User: The target is UPF0225 protein TVNIR_3317: MSKREKHGGGAGEACPCGSGTAREACCGRYLDGEAAAPTAEALMRSRYSAFVEGRREYLLRTWAEETRPDVLELDPGQRWLGLSIRATSAGGVADDVGEVEFVARSRVGGRGLRLHERSRFRRVDGQWFYVDGSFPGKRLA

The starting nanobody, numbered sequentially along its chain, is: QLQLVESGGGLVQAGGSMRLSCAASRNIYNYYMGWHRQAPGKQRELVAKIITFGTIYADSVKGRFTISRDNTKNTVYLQMNSLKVEDTAVYYCAASIDYGKDEYWGQGTQVTVSS

Predicted complex (target, then binder):
Amino acid sequence: MSKREKHGGGAGEACPCGSGTAREACCGRYLDGEAAAPTAEALMRSRYSAFVEGRREYLLRTWAEETRPDVLELDPGQRWLGLSIRATSAGGVADDVGEVEFVARSRVGGRGLRLHERSRFRRVDGQWFYVDGSFPGKRLA
Amino acid sequence: QLQLVESGGGLVQAGGSMRLSCAASRNIYNYYMGWHRQAPGKQRELVAKIITFGTIYADSVKGRFTISRDNTKNTVYLQMNSLKVEDTAVYYCAASIDYGKDEYWGQGTQVTVSS
């Protein structure tokens, strides 16, 4: 019996979100439909993992209806390098709204990309949904 | 202030292709950039937008239009293929720092698709 480790969301592998736990005990629970994410941060981490794994249906299903796009296209050539949660505001188990500020890093064609967003979330009937976001930046002149 | 200027519009036959450009007056790195259109007597509608993790499109242009950007030229493009008469509209470049609110608008460029 051989042991092989692969990138992506296989059983026993570290979660792509960088939590330090196995995928199956972290974002995999939400991606695989075993449970709903209990906090805005958990949803954000699971959506990052969904981007890593190309899970477009999960992304659309967890997008708030009023802001959900008709068509979402992902770049299959984008290789994800990591997620860093910078801050949260509300979004806990007892809240109905939340914000998560994060940095995600990736590479496309050898070029590194740094994606920084403050994402807004709301809970509807016990489930968290991504609403939209903004660039956390300096005031524009 | 951010200023946006569209170019590349004009008259084209159905089935043809056209590329629109949107020149920005400053760096667009931290803006959600997109294209909207407005046909006579219709509401302005989103056509395409570059977001944090990908691109989004209206269903009516799926597979025919592609949005892209060149940050070194502060320019956003809309490649329009397999054009239909229904694509006739004024096309507007838009930018925002808030995903849900387009704050800066160009003056628009007319695209007319004839049969």

Expert: All structures and binding effects described here are computed, not measured.

User: What do Tyr29Glu in CDR1 and Gly100Ser in CDR3 do together?

Expert: This variant is predicted to bind more tightly and becomes the baseline. Tyr29 hydrogen bonds to the backbone of target Arg114, whereas Glu29 only grazes target Phe135. Ser100 adds a hydroxyl and a hydrogen bond to target Asp132, which glycine hardly reaches. Binder Tyr99 also gains contact with target Thr67, while binder Asp98 loses its salt bridge to target Arg120. The serine bond may help, but this pair cannot separate the mutations.

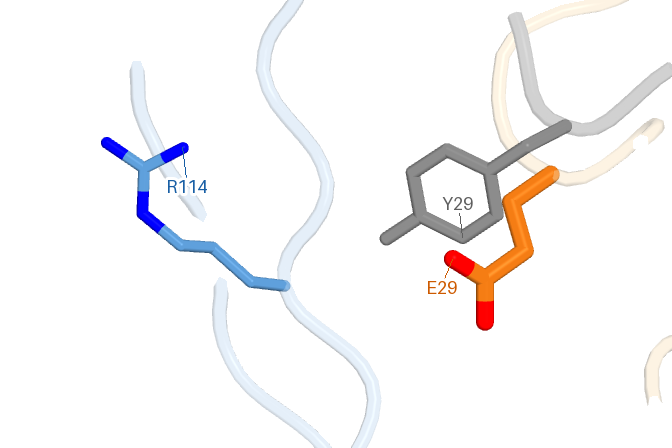
Tyr29Glu near target Arg114, with the old side chain gray, the new one orange and target residues blue. In every panel, a dashed line is a polar contact in that particular model; the text follows the consensus of the predictions, so the two can differ.

User: What about Phe53Gly in CDR2?

Expert: Predicted binding is about the same, so the baseline keeps Phe53. Its ring nestles among target Met44, Tyr48, Phe51, Trp80, Phe102 and Ala104, while glycine only skims that area. New contacts from binder Glu29 to target Leu113 and binder Thr52 to target Glu117 might compensate, but the ring seems less important than it looks.

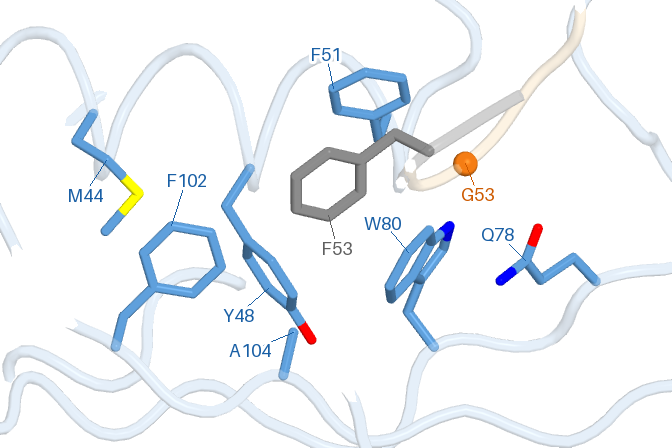
Phe53Gly among target Tyr48, Phe51, Trp80 and Phe102.

User: And Ile51Phe, in the same loop?

Expert: It comes out behind in the prediction. Ile51 rests against target Trp63, but phenylalanine finds no stable partner. Binder Thr52 trades its hydrogen bond to target Glu117 for one to target Gln78, and binder Phe53 loses target Met44 and Phe102. The larger ring may displace its neighbors.

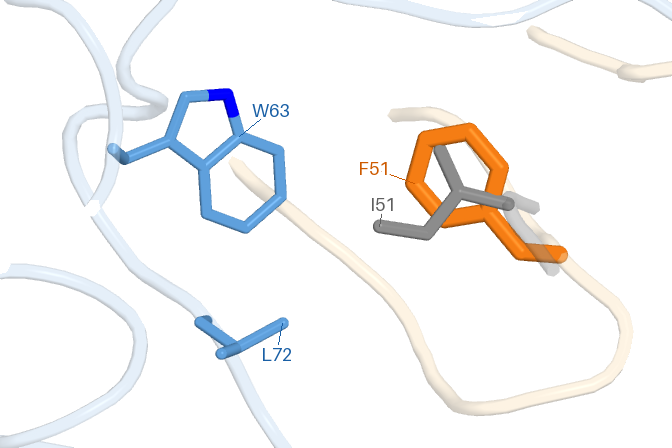
Ile51Phe beside target Trp63 and Leu72.

User: How does Ile51Val fare with Glu103Asp in CDR3?

Expert: The pair is expected to be a weaker binder. The shorter valine loses target Trp63, and position 103 has no lasting target contact with either acid. Binder Tyr104 gains target Leu140, while binder Phe53 loses target Ala104. Isoleucine may be the size that fits at 51, although Glu103Asp could share the cost.

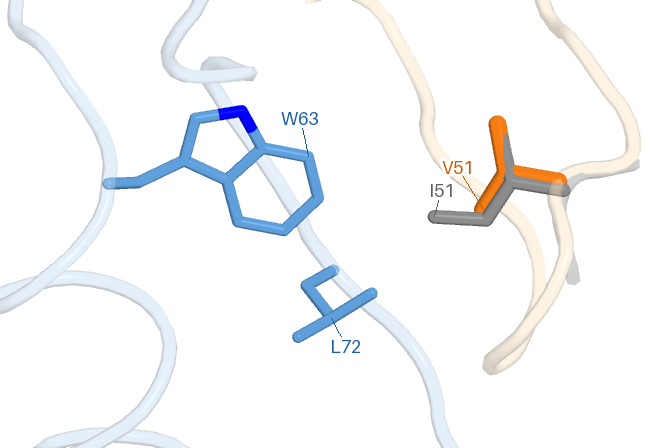
Ile51Val beside target Trp63 and Leu72.

User: What does Ile97Thr do in CDR3?

Expert: It comes out level in the prediction and is not kept. Threonine gives up isoleucine's contact with target Arg139 but preserves the main-chain hydrogen bond to target Phe135. That bond, available to either residue, may be what matters here.

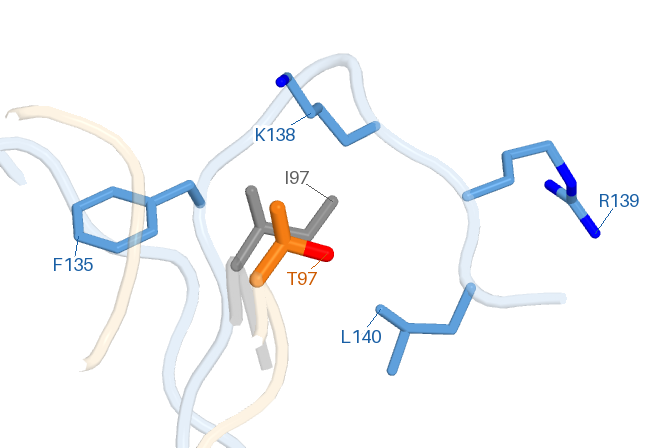
Ile97Thr with target Phe135, Lys138, Arg139 and Leu140.

User: What happens with Ser100Tyr?

Expert: The variant is predicted to bind more weakly. Serine's hydrogen bond to target Asp132 disappears, and the new ring leans on target Thr67. Binder Tyr99 meanwhile loses target Trp63 and Thr67, suggesting that the adjacent tyrosines compete for space.

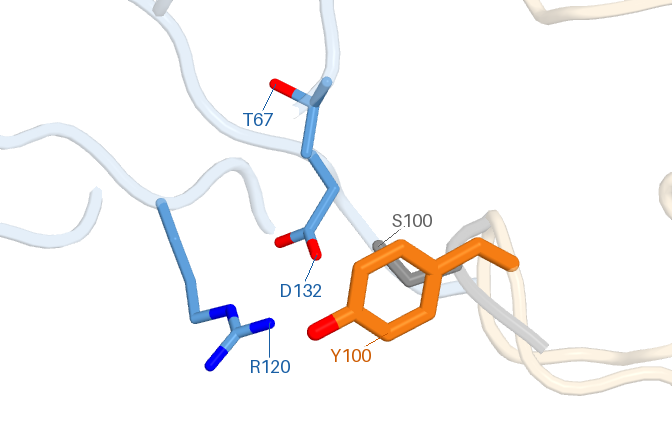
Ser100Tyr with target Thr67, Arg120 and Asp132.

User: How about Thr52Ser in CDR2?

Expert: It comes out ahead in the prediction and joins the baseline. Serine keeps the hydrogen bond to target Glu117 and the contact with target Leu115, losing only target Phe102. Dropping the methyl group may let the hydroxyl settle more comfortably, but the contacts do not explain the gain.

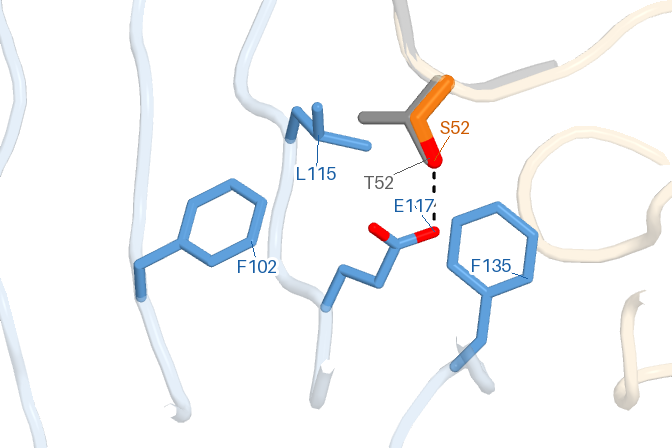
Thr52Ser with target Phe102, Leu115 and Glu117.

User: What does Ile97Thr do on this baseline?

Expert: Predicted binding is again essentially unchanged, and Ile97 stays. Both residues make the backbone bond to target Phe135. Binder Asp98 now lies near the similarly negative target Asp132, with no evident net penalty.

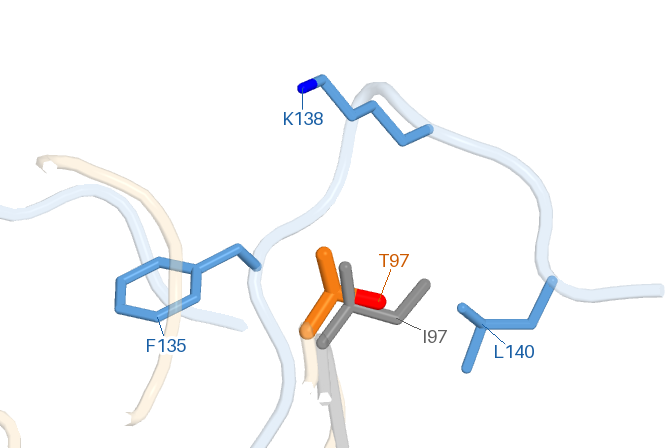
Ile97Thr with target Phe135, Lys138 and Leu140.

User: And Tyr57Asp in CDR2?

Expert: This variant is expected to be a much weaker binder. Tyr57 lies against target Val71 and Glu73 on a strand. Aspartate retains the Val71 contact and backbone hydrogen bond, but puts a negative charge beside Glu73. Repulsion and the lost ring surface probably both contribute.

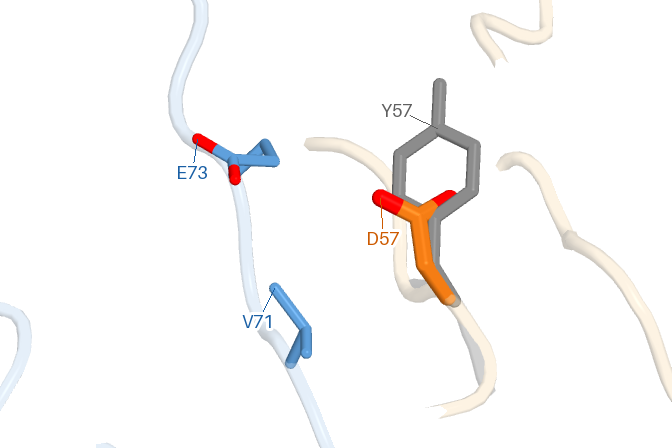
Tyr57Asp beside target Val71 and Glu73.

User: What about Tyr57Phe together with Tyr99Pro in CDR3?

Expert: They come out far behind in the prediction. Phe57 preserves tyrosine's contacts, so suspicion falls on Pro99, though it is not isolated. Tyr99 touches target Trp63, Thr67 and Asp132 and hydrogen bonds to the backbones of target Thr67 and Gly133. Proline, which has neither an aromatic ring nor a backbone NH, keeps only the Asp132 contact. The nanobody also shifts, and its Ser100 loses the bond to that aspartate.

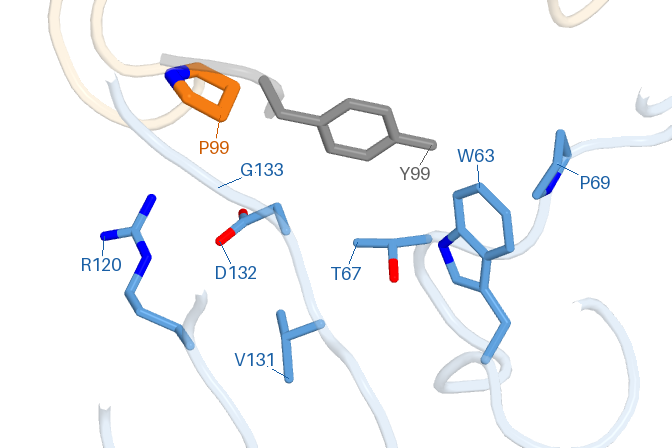
Tyr99Pro with target Trp63, Thr67, Asp132 and Gly133.

User: How does Tyr32Val in CDR1 compare?

Expert: It is predicted to bind far more weakly. Tyr32 hydrogen bonds to target Glu117 and covers target Gly133, Ser134 and Phe135. Valine, short and without a hydroxyl, retains only Phe135. Binder Tyr99 also loses its hold on target Trp63 and Thr67 while settling against Gly133, so Tyr32 may help position CDR3 as well.

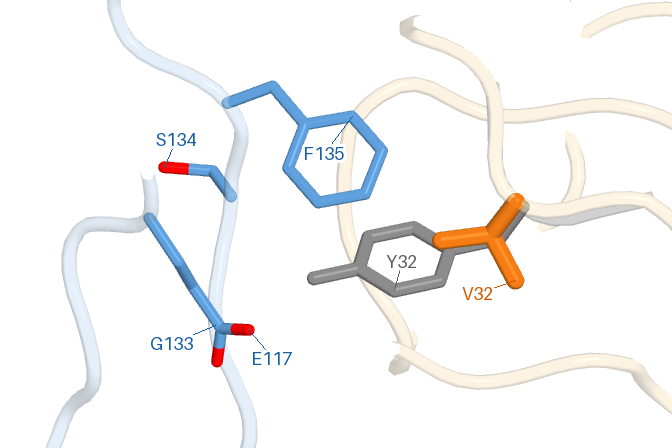
Tyr32Val with target Glu117, Gly133, Ser134 and Phe135.

User: What do Tyr99Phe and Ser100Arg do together?

Expert: The result is expected to be a weaker binder. Phe99 keeps the backbone bond to target Gly133 but loses target Trp63 and Thr67, including the bond made by tyrosine's hydroxyl. Arg100 replaces serine's hydrogen bond with a salt bridge to target Asp132, yet also approaches the positive target Arg120. Either the missing hydroxyl or that repulsion could outweigh the bridge.

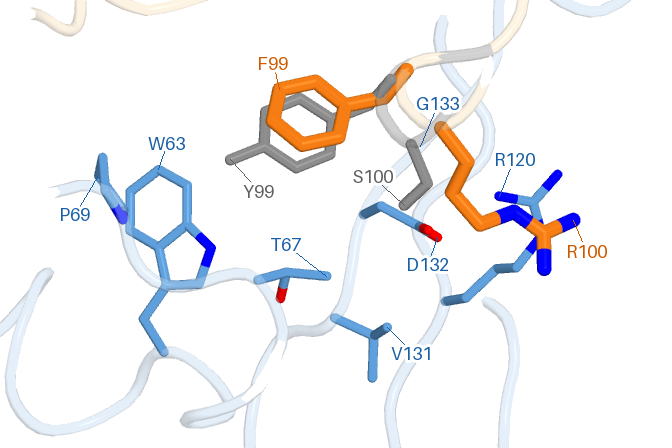
Tyr99Phe and Ser100Arg with target Trp63, Thr67, Arg120 and Asp132.

User: What if Phe53Gly is paired with Ser96Gly in CDR3?

Expert: This variant is predicted to bind more tightly, and both mutations enter the baseline. Gly53 exchanges the ring's packing against target Phe51, Trp80, Phe102 and Leu115 for glancing contacts, and position 96 has no persistent target contact before or after. However, binder Tyr99 and Ser100 gain backbone hydrogen bonds to target Asp132, and binder Glu103 meets target Leu140. Gly96 may let CDR3 settle closer, since Phe53Gly alone is neutral, though that comparison uses an earlier baseline.

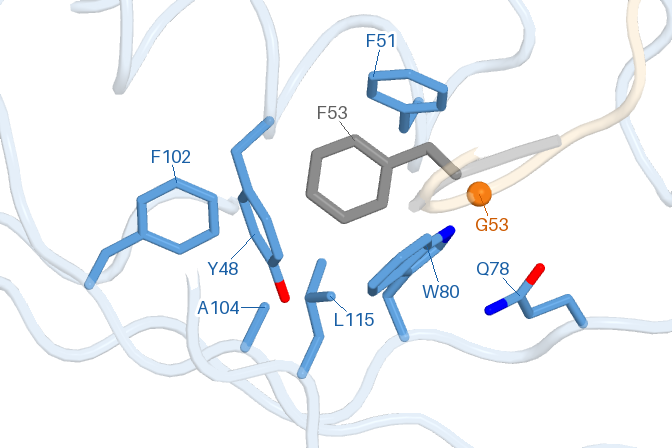
Phe53Gly among target Phe51, Trp80, Phe102 and Leu115.

User: How about Tyr31Pro in CDR1 with Gly54Glu in CDR2?

Expert: The pair falls far behind in the prediction. In the baseline, Tyr31 only brushes target Phe135, and Gly54 target Glu73. The variant cannot be placed reliably on the target, so its contacts are unknown. Proline might distort CDR1, or glutamate might repel Glu73, but both ideas are conjecture.

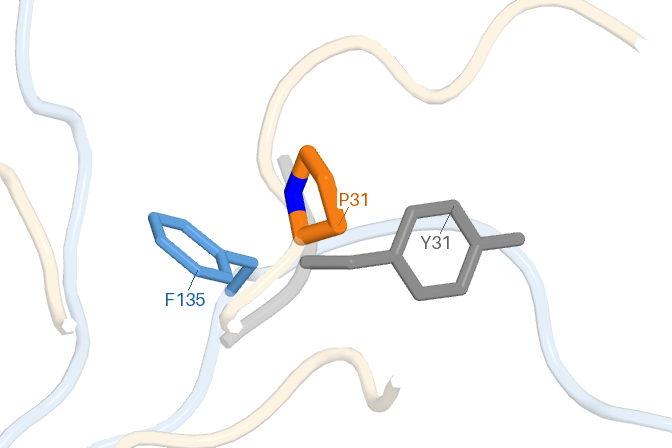
Tyr31Pro near target Phe135, with the variant overlaid on the baseline's pose.

User: What does Gly53Asn do?

Expert: It is predicted to bind more weakly. Asparagine presses against target Phe51 and Trp80, which glycine merely skims, and binder Glu103 loses target Leu140. Since phenylalanine is tolerated here in earlier baselines, the cost may lie in shielding a polar amide from water among aromatic rings, more than in size.

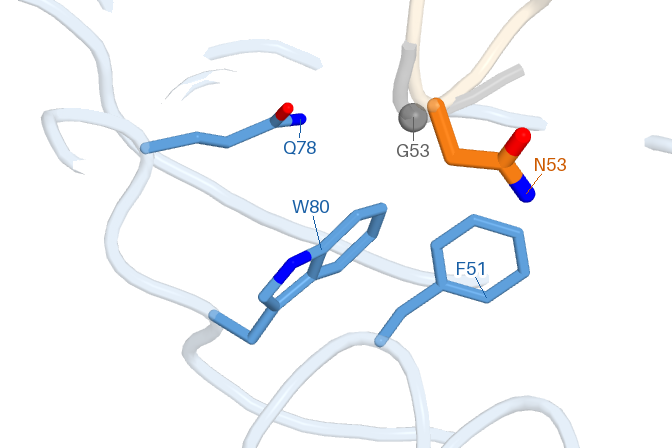
Gly53Asn with target Phe51, Gln78 and Trp80.

User: And Gly53Arg with Asp98Thr in CDR3?

Expert: This is expected to be a far weaker binder. Arg53 also reaches target Phe51 and Trp80, while Thr98 makes firmer contact with target Ser134 than aspartate does. Binder Tyr57 loses its packing against target Val71, and binder Glu103 loses target Leu140. A charge in the aromatic patch is plausibly costly, but Asp98Thr may contribute.

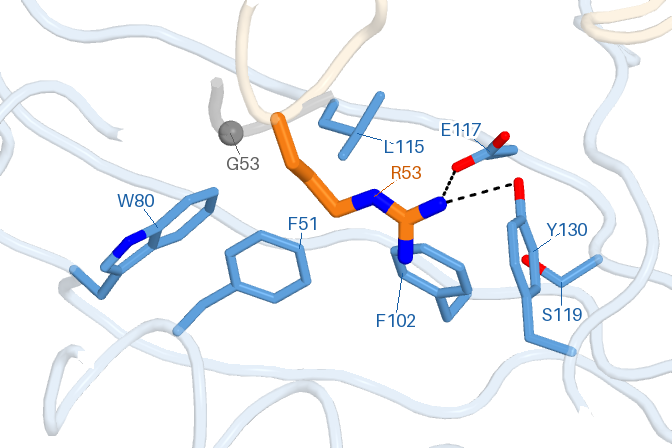
Gly53Arg with target Phe51, Trp80, Phe102 and Glu117.

User: What happens with Ser100Gly, which restores the starting residue?

Expert: It comes out behind in the prediction, so Ser100 stays. Glycine loses serine's side-chain and backbone hydrogen bonds to target Asp132. Binder Tyr99 loses its own backbone bond there and its packing against target Thr67, and binder Ser52 loses target Leu115. This single mutation supports a role for serine itself, probably in anchoring the loop.

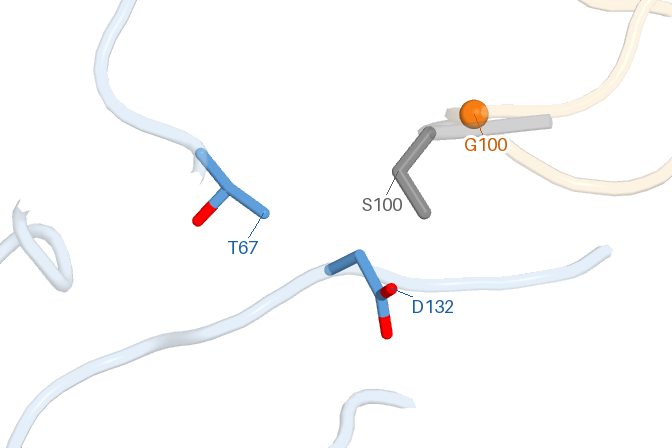
Ser100Gly with target Thr67 and Asp132.

User: Which design is best overall?

Expert: The baseline carrying Tyr29Glu, Thr52Ser, Phe53Gly, Ser96Gly and Gly100Ser is predicted to bind far more tightly than the start, with a confidently modelled interface. Its sequence is: QLQLVESGGGLVQAGGSMRLSCAASRNIENYYMGWHRQAPGKQRELVAKIISGGTIYADSVKGRFTISRDNTKNTVYLQMNSLKVEDTAVYYCAAGIDYSKDEYWGQGTQVTVSS

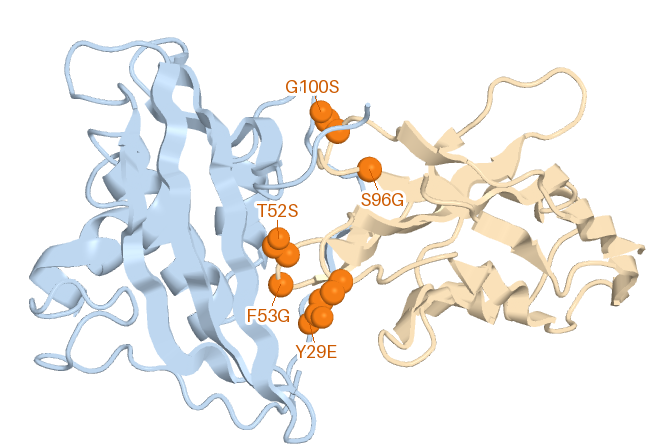
The final complex, with the target pale blue, the binder pale orange and side chains that differ from the start as orange spheres.

User: What does this target want from a binder?

Expert: The predictions favor backbone pairing along two stretches: binder Thr55 and Tyr57 with target Glu73 and Val71, and binder Ile97 and Tyr99 with target Phe135 and Gly133. Around these, they favor hydroxyl groups facing acids, with binder Tyr32 and Ser52 at target Glu117 and binder Ser100 at target Asp132. They also prefer an aromatic ring at binder position 57, isoleucine at 51 against target Trp63, and tyrosine at 99 reaching target Trp63 and Thr67. Glycines at binder positions 53 and 96 do well together, while 97 accepts isoleucine or threonine.

On the binder, the predictions argue against aspartate at 57, valine at 32, phenylalanine at 51, asparagine at 53, and tyrosine or glycine at 100. Prolines at 31 or 99, glutamate at 54 and arginine at 53 or 100 also look unfavorable, though each appears only alongside another mutation.